The target is a chain-length determining protein: MNKEQIIADLNELFKQRKEFYAFFDAKIPKKEGLNIFDFEKLDDANLRDFHKLFHRYDYAIRKLLPRIYKAYDIDMDKDLSKDF

The starting binder is a nanobody, numbered sequentially along its chain: QVQLVESGGGLVQPGGSLRLSCAASGFQFGLRAMNWVRQPPGKGLEWVSGISDTMYWATYADSVEGRFTIIRDNDKKMVYLQMTSLKTEDTAVYYCAKDGAFGPSSEDELEDLDSEGQGTQVTVSS

Folding the sequences together gives this model.
């Protein structure tokens, strides 16, 4: 797999990630006057659990990214889409 | 190219409040976790707080939890640190920093942080 295909796959990954966070943003309350999620005000235990699981999955993916960038000589500031 | 410009520091009495600002440019701000680090007089850098690229997840050093709040505005490419109940041990130069990965940093990842600004001085003294 070449650098251009890896960049395309990364751009798709971040697009999908943005859609997950748009879903959470629409449903999870925020702290007064801030953009930080307020899980204490969230009445939906299933949504709280889902966000927790997604956050752990997202973190696991993020730990791989520096290795991928290094392996394919990718500069995330220049090579990736700016529209995420 | 990358610019991080901190401001909002000053002299304040113990128990006081300050709000630090960081203006960012020259990189994919929306893809980077952002952090505040500080350097007390005559000491090395210590991590203070981090906020995820999505701004929904924030972490804090034990010494500042409950007193400091990190905030980001991705549209304006700004990071803030709202500081309250300030103590003399909070005296330091404060820097904002980006990391090379998505998500807040921890104390264990301090060396992965890129601090490029001049910092802003916070002095807490009677």
């Amino acid at each position: 797999m070449n650098k251009e295909q890896i960049i395309a796959d990364l751009n798709e990954l971040f697009k999908q990630r943005k859609e997950f966070y748009a879903f959470f943003d629409a449903k999870i309350p925020k702290k007064e006057g801030l953009n930080i999620f307020d899980f204490e005000k969230l009445d939906d235990a299933n949504l709280r659990d889902f966000h927790k699981l997604f956050h752990r999955y997202d973190y696991a993916i993020r730990k791989l990214l520096p290795r991928i960038y290094k392996a394919y000589d990718i500069d995330m500031d220049k090579d990736l889409s700016k529209d995420f | 190219q990358v610019q991080l410009v901190e401001s909002g520091g000053g002299l304040v009495q113990p128990g006081g409040s300050l709000r630090l600002s960081c203006a960012a440019s020259g990189f994919q701000f929306g893809l980077r976790a952002m952090n505040w680090v500080r350097q007390p007089p005559g000491k090395g850098l210590e991590w203070v707080s981090g906020i995820s690229d999505t701004m929904y997840w924030a972490t804090y050093a034990d010494s500042v939890e409950g007193r400091f709040t990190i905030i980001r505005d991705n549209d304006k490419k700004m990071v803030y640190l709202q500081m309250t109940s300030l103590k003399t041990e909070d005296t330091a130069v404060y820097y904002c920093a980006k990391d090379g990965a998505f998500g807040p940093s921890s104390e264990d990842e301090l060396e992965d942080l890129d601090s490029e600004g001049q910092g802003t001085q916070v002095t807490v003294s009677s």

All structures and outcomes are computed predictions, with no experimental confirmation.

The first mutant combines Asp53→Asn, Trp57→His and Phe102→Glu. In the starting baseline, binder Asp53 forms a salt bridge with target Arg17, Trp57 lies against target His51 and His55, and Phe102 contacts target Phe14, Arg62, Leu65 and Met76. From what the model says, the combination likely diminishes binding. No reliable bound structure emerges, and the lost charge or either lost hydrophobic surface could be responsible.

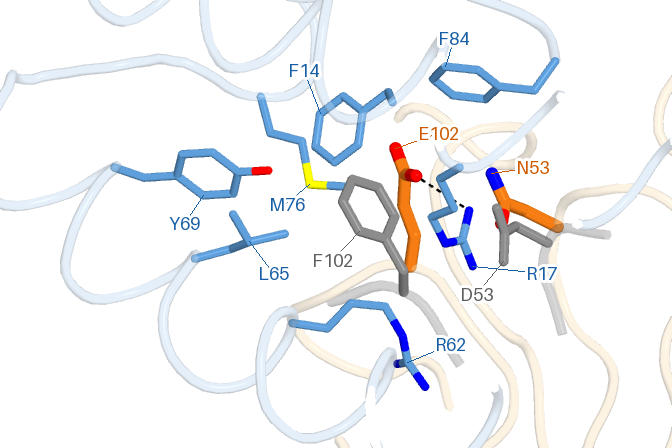
Phe102→Glu and Asp53→Asn near target Phe14, Arg17 and Arg62, with old side chains gray, new ones orange and target residues blue. Dashes in these pictures mark polar contacts in a single prediction; only those that persist from model to model count as bonds in the text.

Thr54→Trp enlarges a binder residue that rests against target Tyr21. The binder bearing it is predicted to stick to the target worse than the baseline. Its placement is uncertain, possibly because the bulky indole does not fit the space threonine occupies.

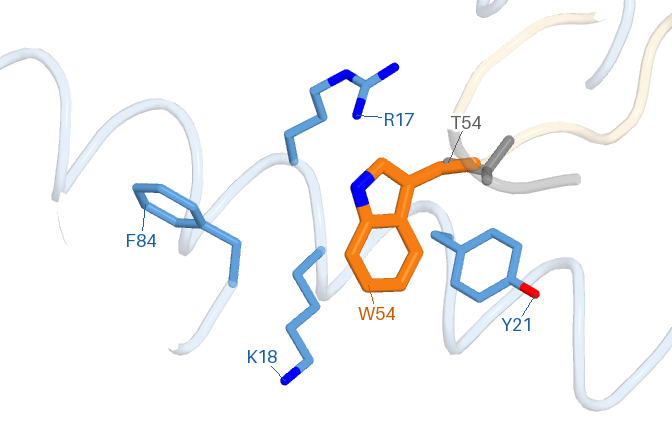
Thr54→Trp with target Arg17, Lys18, Tyr21 and Phe84.

Thr54→Val keeps the shape of the side chain beside target Tyr21 but exchanges its hydroxyl for a methyl. Introducing it decreases the predicted affinity. The new contacts cannot be assigned, but since valine matches threonine in size, the hydroxyl itself may matter.

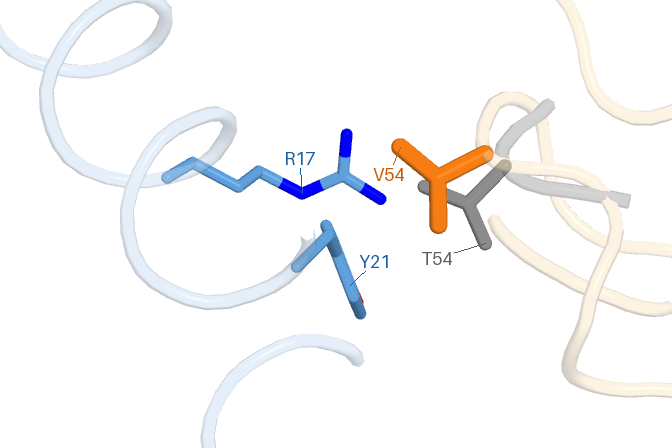
Thr54→Val with target Arg17 and Tyr21.

Trp57→Tyr replaces the binder's indole that lies against target His51 and His55 and hydrogen-bonds to the latter. For this mutant, binding probably improves, and it becomes the baseline. Tyr57 still touches both histidines, moves the hydrogen bond to His51 and also reaches target Tyr21, Phe37 and Phe39. The smaller ring seems to settle better into this aromatic patch, although binder Ile71 loses contact with target Leu34.

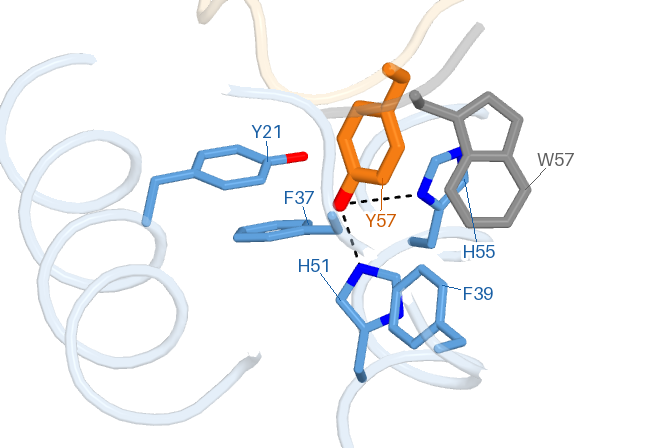
Trp57→Tyr with target Tyr21, Phe37, Phe39, His51 and His55.

Phe27→Tyr, Ala58→Gly and Phe102→Tyr come together. Binder Phe27 and Ala58 only graze target Asp77 and Ile36, respectively, while Phe102 sits against target Phe14, Arg62 and Leu65. As a result of these mutations, much predicted affinity is lost. With no dependable complex to inspect, the effect of the added hydroxyls cannot be separated from that of a more flexible backbone.

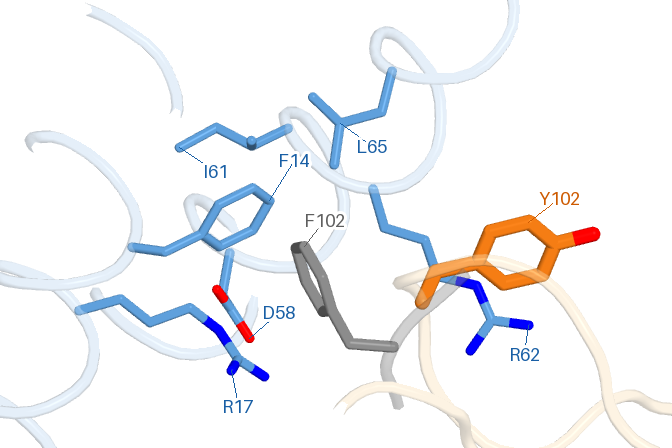
Phe102→Tyr, laid onto the earlier design's pose, with target Phe14, Arg62 and Leu65.

Tyr56→Thr removes a binder ring that contacts target Tyr21, Asp25, Lys30, Asn35 and Phe37. The tyrosine also hydrogen-bonds to Asp25, and its backbone pairs with that of Phe37. According to the model, the mutation likely diminishes binding greatly. The binder finds no well-defined position, suggesting that threonine is too short to span this site.

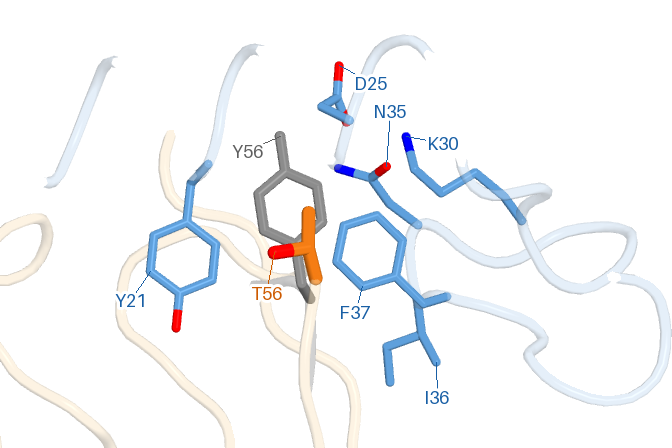
Tyr56→Thr with target Tyr21, Asp25 and Phe37.

Tyr56→Arg puts a long, positive side chain where the tyrosine meets target Asp25 and Lys30. This binder is expected to hold the target far less well than the baseline. No trustworthy arrangement is obtained. Arginine could in principle pair with Asp25, but it may be a poor substitute for a rigid ring, and Lys30 may repel it.

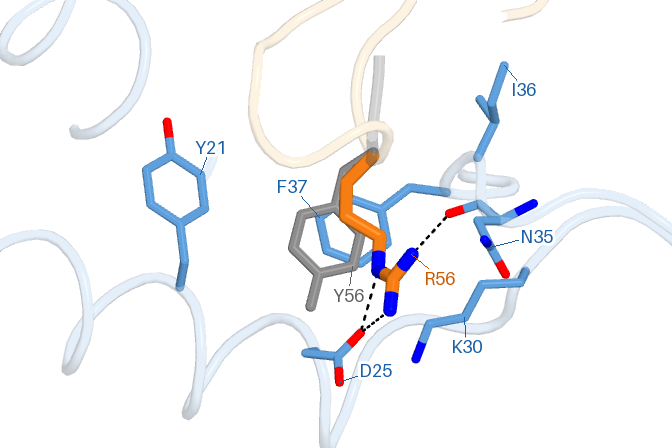
Tyr56→Arg with target Asp25, Lys30 and Phe37.

Gln28→Asn shortens a binder amide that touches target Asp77 and Lys82 and hydrogen-bonds to the backbone of target Leu80. Introducing it increases the computed affinity, and it joins Tyr57 in the baseline. Asn28 bonds instead to the backbone of target Met76 and Ser81, while its own backbone keeps a bond to Asp77. The shorter amide appears better matched to this target loop.

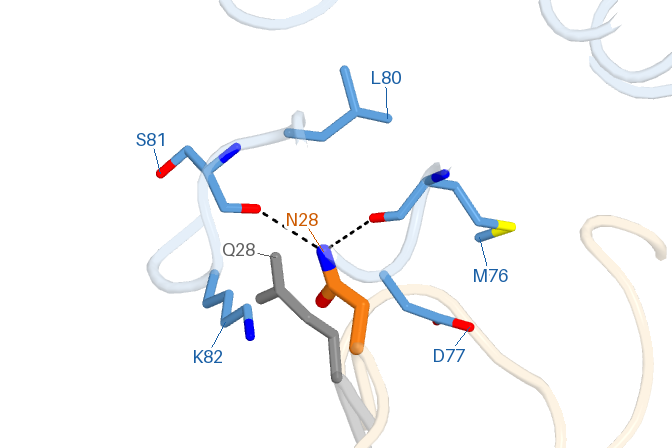
Gln28→Asn with target Met76, Asp77, Leu80 and Ser81.

Tyr56→Val substitutes a small hydrophobic group for the binder ring that reaches from target Tyr21 and Phe37 to Asp25. For this mutant, binding probably deteriorates sharply. Val56 keeps the packing with both aromatic residues and the backbone bond to Phe37, but loses target Asp25, Lys30 and Asn35. Binder Asn28 also parts from target Lys82. The tyrosine's reach and hydroxyl therefore seem important.

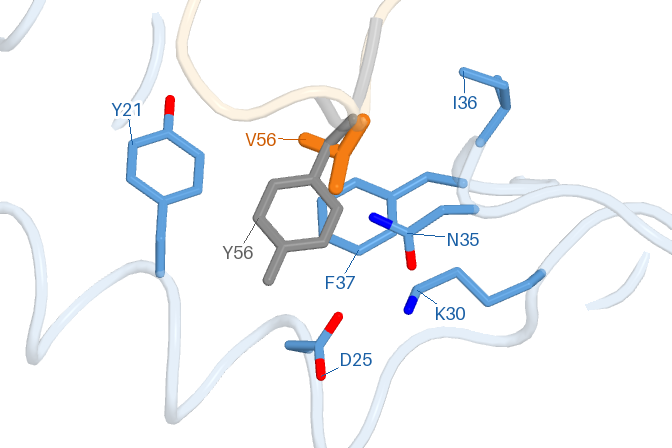
Tyr56→Val with target Tyr21, Asp25 and Phe37.

Tyr56→Asn offers a small amide in place of the binder's hydrogen-bond partner for target Asp25. As a result, a large share of the modelled affinity is lost. The contacts are unresolved, but polarity without the ring's length and surface is apparently insufficient.

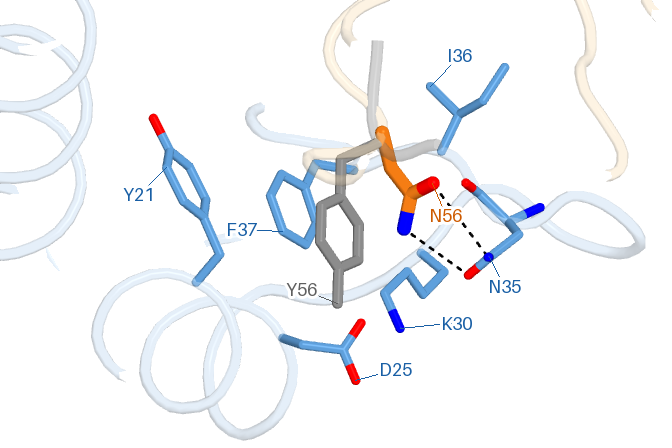
Tyr56→Asn with target Tyr21, Asp25 and Asn35.

Thr54→Tyr, Met55→Asn and Tyr57→Leu alter one stretch of the binder. Thr54 touches target Tyr21, Met55 brushes target Asn35 and Ile36, and Tyr57 occupies the aromatic patch, bonded to target His51. The model indicates that the set likely weakens binding severely. It yields no convincing complex. Bulk at position 54 and loss of the ring at 57 are both plausible causes, though neither is isolated here.

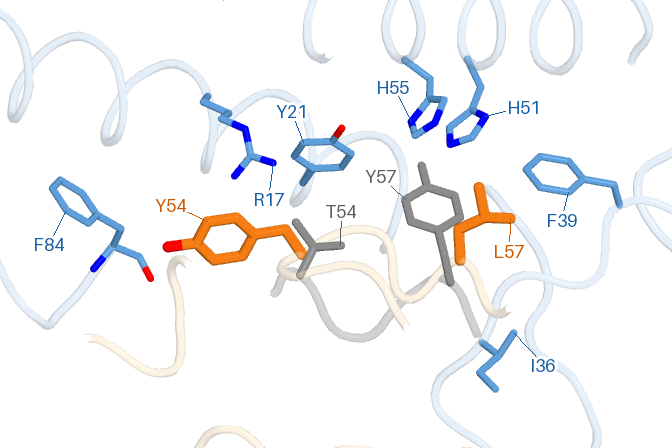
Tyr57→Leu and Thr54→Tyr with target Tyr21, Phe39, His51 and His55.

The next mutant carries Phe27→Met, Met55→Gly and Phe102→His. In the current baseline, binder Phe27 leans on target Asp77, Met55 skims target Asn35 and Ile36, and Phe102 contacts target Arg62 and Lys63. The binder bearing these mutations is predicted to stick better than the baseline, and all three are carried forward. Met27 and Gly55 make only marginal contact, His102 lies against Arg62, and binder Tyr57 regains a contact with target Phe39 that had lapsed. These shifts do not clearly explain the gain, and no single mutation can be credited.

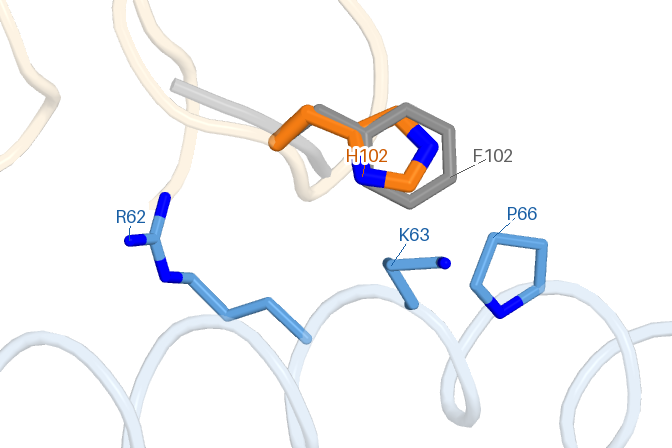
Phe102→His with target Arg62, Lys63 and Pro66.

Asn28→Phe, Leu31→Phe and Tyr56→Val are made together. Binder Asn28 bonds to the backbone of target Met76 and Ser81, Leu31 nestles against target Phe14, Leu80 and Phe84, and Tyr56 bonds to target Asp25. Introducing the three greatly decreases the predicted affinity. Phe28 cannot make the amide's hydrogen bonds, Phe31 trades Leu80 and Phe84 for Met76, and Val56 misses target Asp25 and Lys30. Given its earlier effect alone, the valine could account for the drop, leaving the cost of the other two unknown.

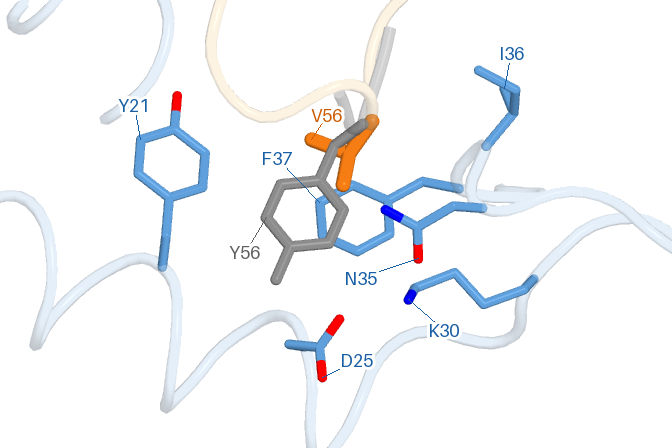
Tyr56→Val with target Tyr21, Asp25, Lys30 and Phe37.

Gly103→Asp adds an acidic side chain where the binder only just meets target Arg62. For this mutant, binding probably persists about unchanged, and the baseline keeps glycine. Asp103 hydrogen-bonds to target His55 but sits near target Asp58, so charge repulsion may cancel the benefit.

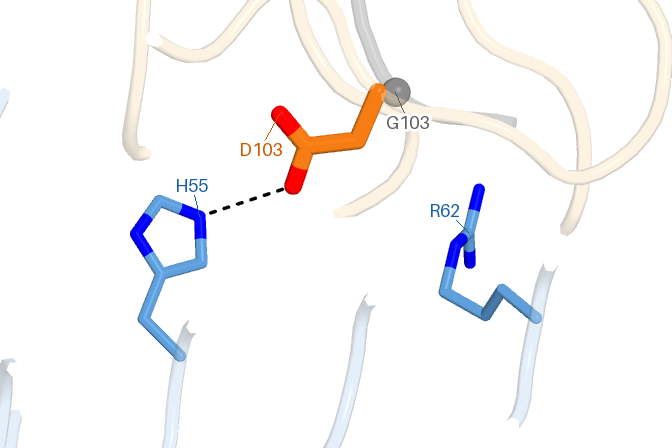
Gly103→Asp with target His55 and Arg62.

Asn28→Gln, Asp53→Tyr and His102→Tyr change the binder residues that engage, respectively, the target backbone at Met76 and Ser81, target Arg17 and target Arg62. As a result, computed affinity falls steeply. Gln28 loses the bond to Met76, Tyr53 hydrogen-bonds to target Arg17 and Asp58, and Tyr102 hydrogen-bonds to Arg62. The new bonds may not repay the lost salt bridge at position 53, although the return to the less favorable glutamine could also contribute.

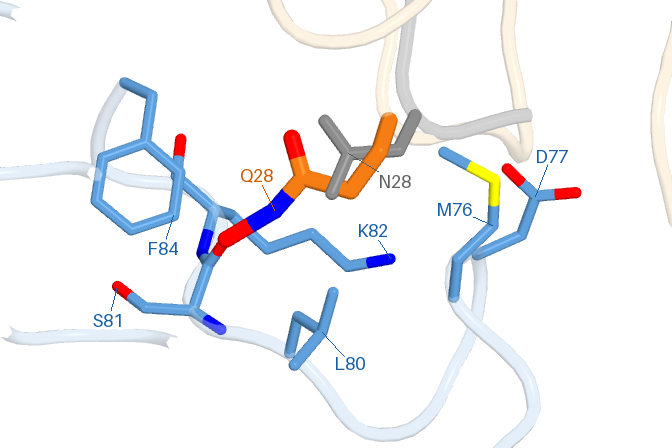
Asn28→Gln with target Met76, Asp77, Ser81 and Lys82.

Arg32→Val, Tyr56→Lys and His102→Glu redistribute the binder's charge. Arg32 rests on target Met76 and forms a salt bridge with target Asp77, Tyr56 bonds to target Asp25, and His102 touches target Arg62. From what the model says, the combination likely diminishes binding substantially. The bound geometry is too uncertain to read. Loss of Tyr56 is a plausible cause, perhaps compounded by removal of the salt bridge.

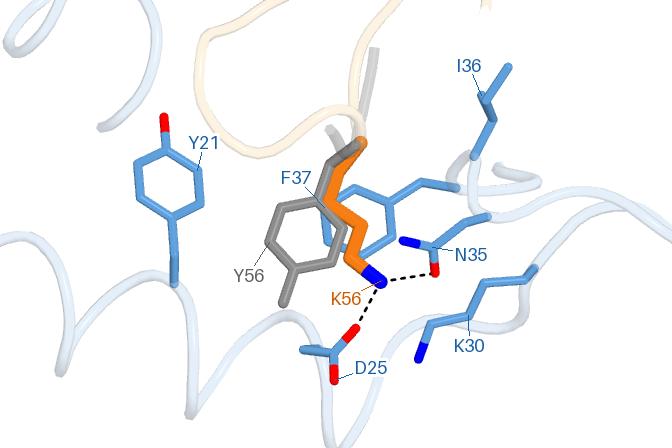
Tyr56→Lys with target Tyr21, Asp25, Lys30 and Phe37.

The best design overall carries Phe27→Met, Gln28→Asn, Met55→Gly, Trp57→Tyr and Phe102→His. Its interface is modelled with confidence, and it is predicted to bind far better than the start.

Its sequence is: QVQLVESGGGLVQPGGSLRLSCAASGMNFGLRAMNWVRQPPGKGLEWVSGISDTGYYATYADSVEGRFTIIRDNDKKMVYLQMTSLKTEDTAVYYCAKDGAHGPSSEDELEDLDSEGQGTQVTVSS

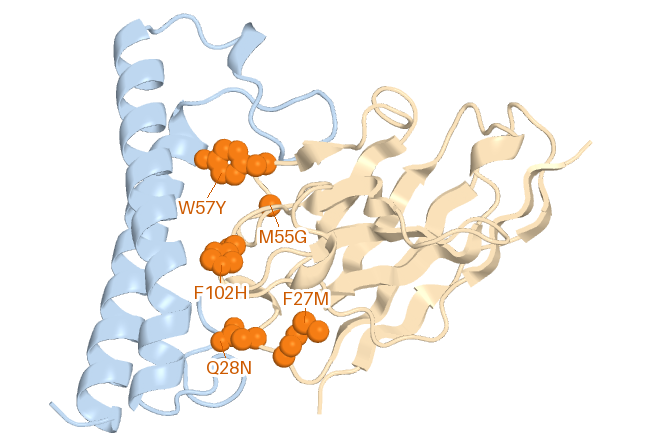
The whole final complex, with the target pale blue, the binder pale orange and side chains that differ from the start as orange spheres.

Against this target, the predictions favor tyrosines at binder positions 56 and 57. Tyr56 spans target Tyr21, Lys30, Asn35 and Phe37 and bonds to Asp25, while Tyr57 suits the patch around target Phe39, His51 and His55 better than tryptophan does. At the target loop around Asp77, they favor the short amide of binder Asn28.

The favored design also keeps hydrophobic Leu31, small polar Thr54, and salt bridges from binder Arg32 to target Asp77 and from binder Asp53 to target Arg17, though of these only Thr54 is varied alone. Binder Met27, Gly55 and His102 are supported only as a set.

The predictions argue most strongly against replacing Tyr56 with a small or positively charged residue, and they also disfavor enlarging Thr54 or removing its hydroxyl. Extra hydrogen bonds bring no predicted gain in mutants that also give up a salt bridge or place an acid beside target Asp58.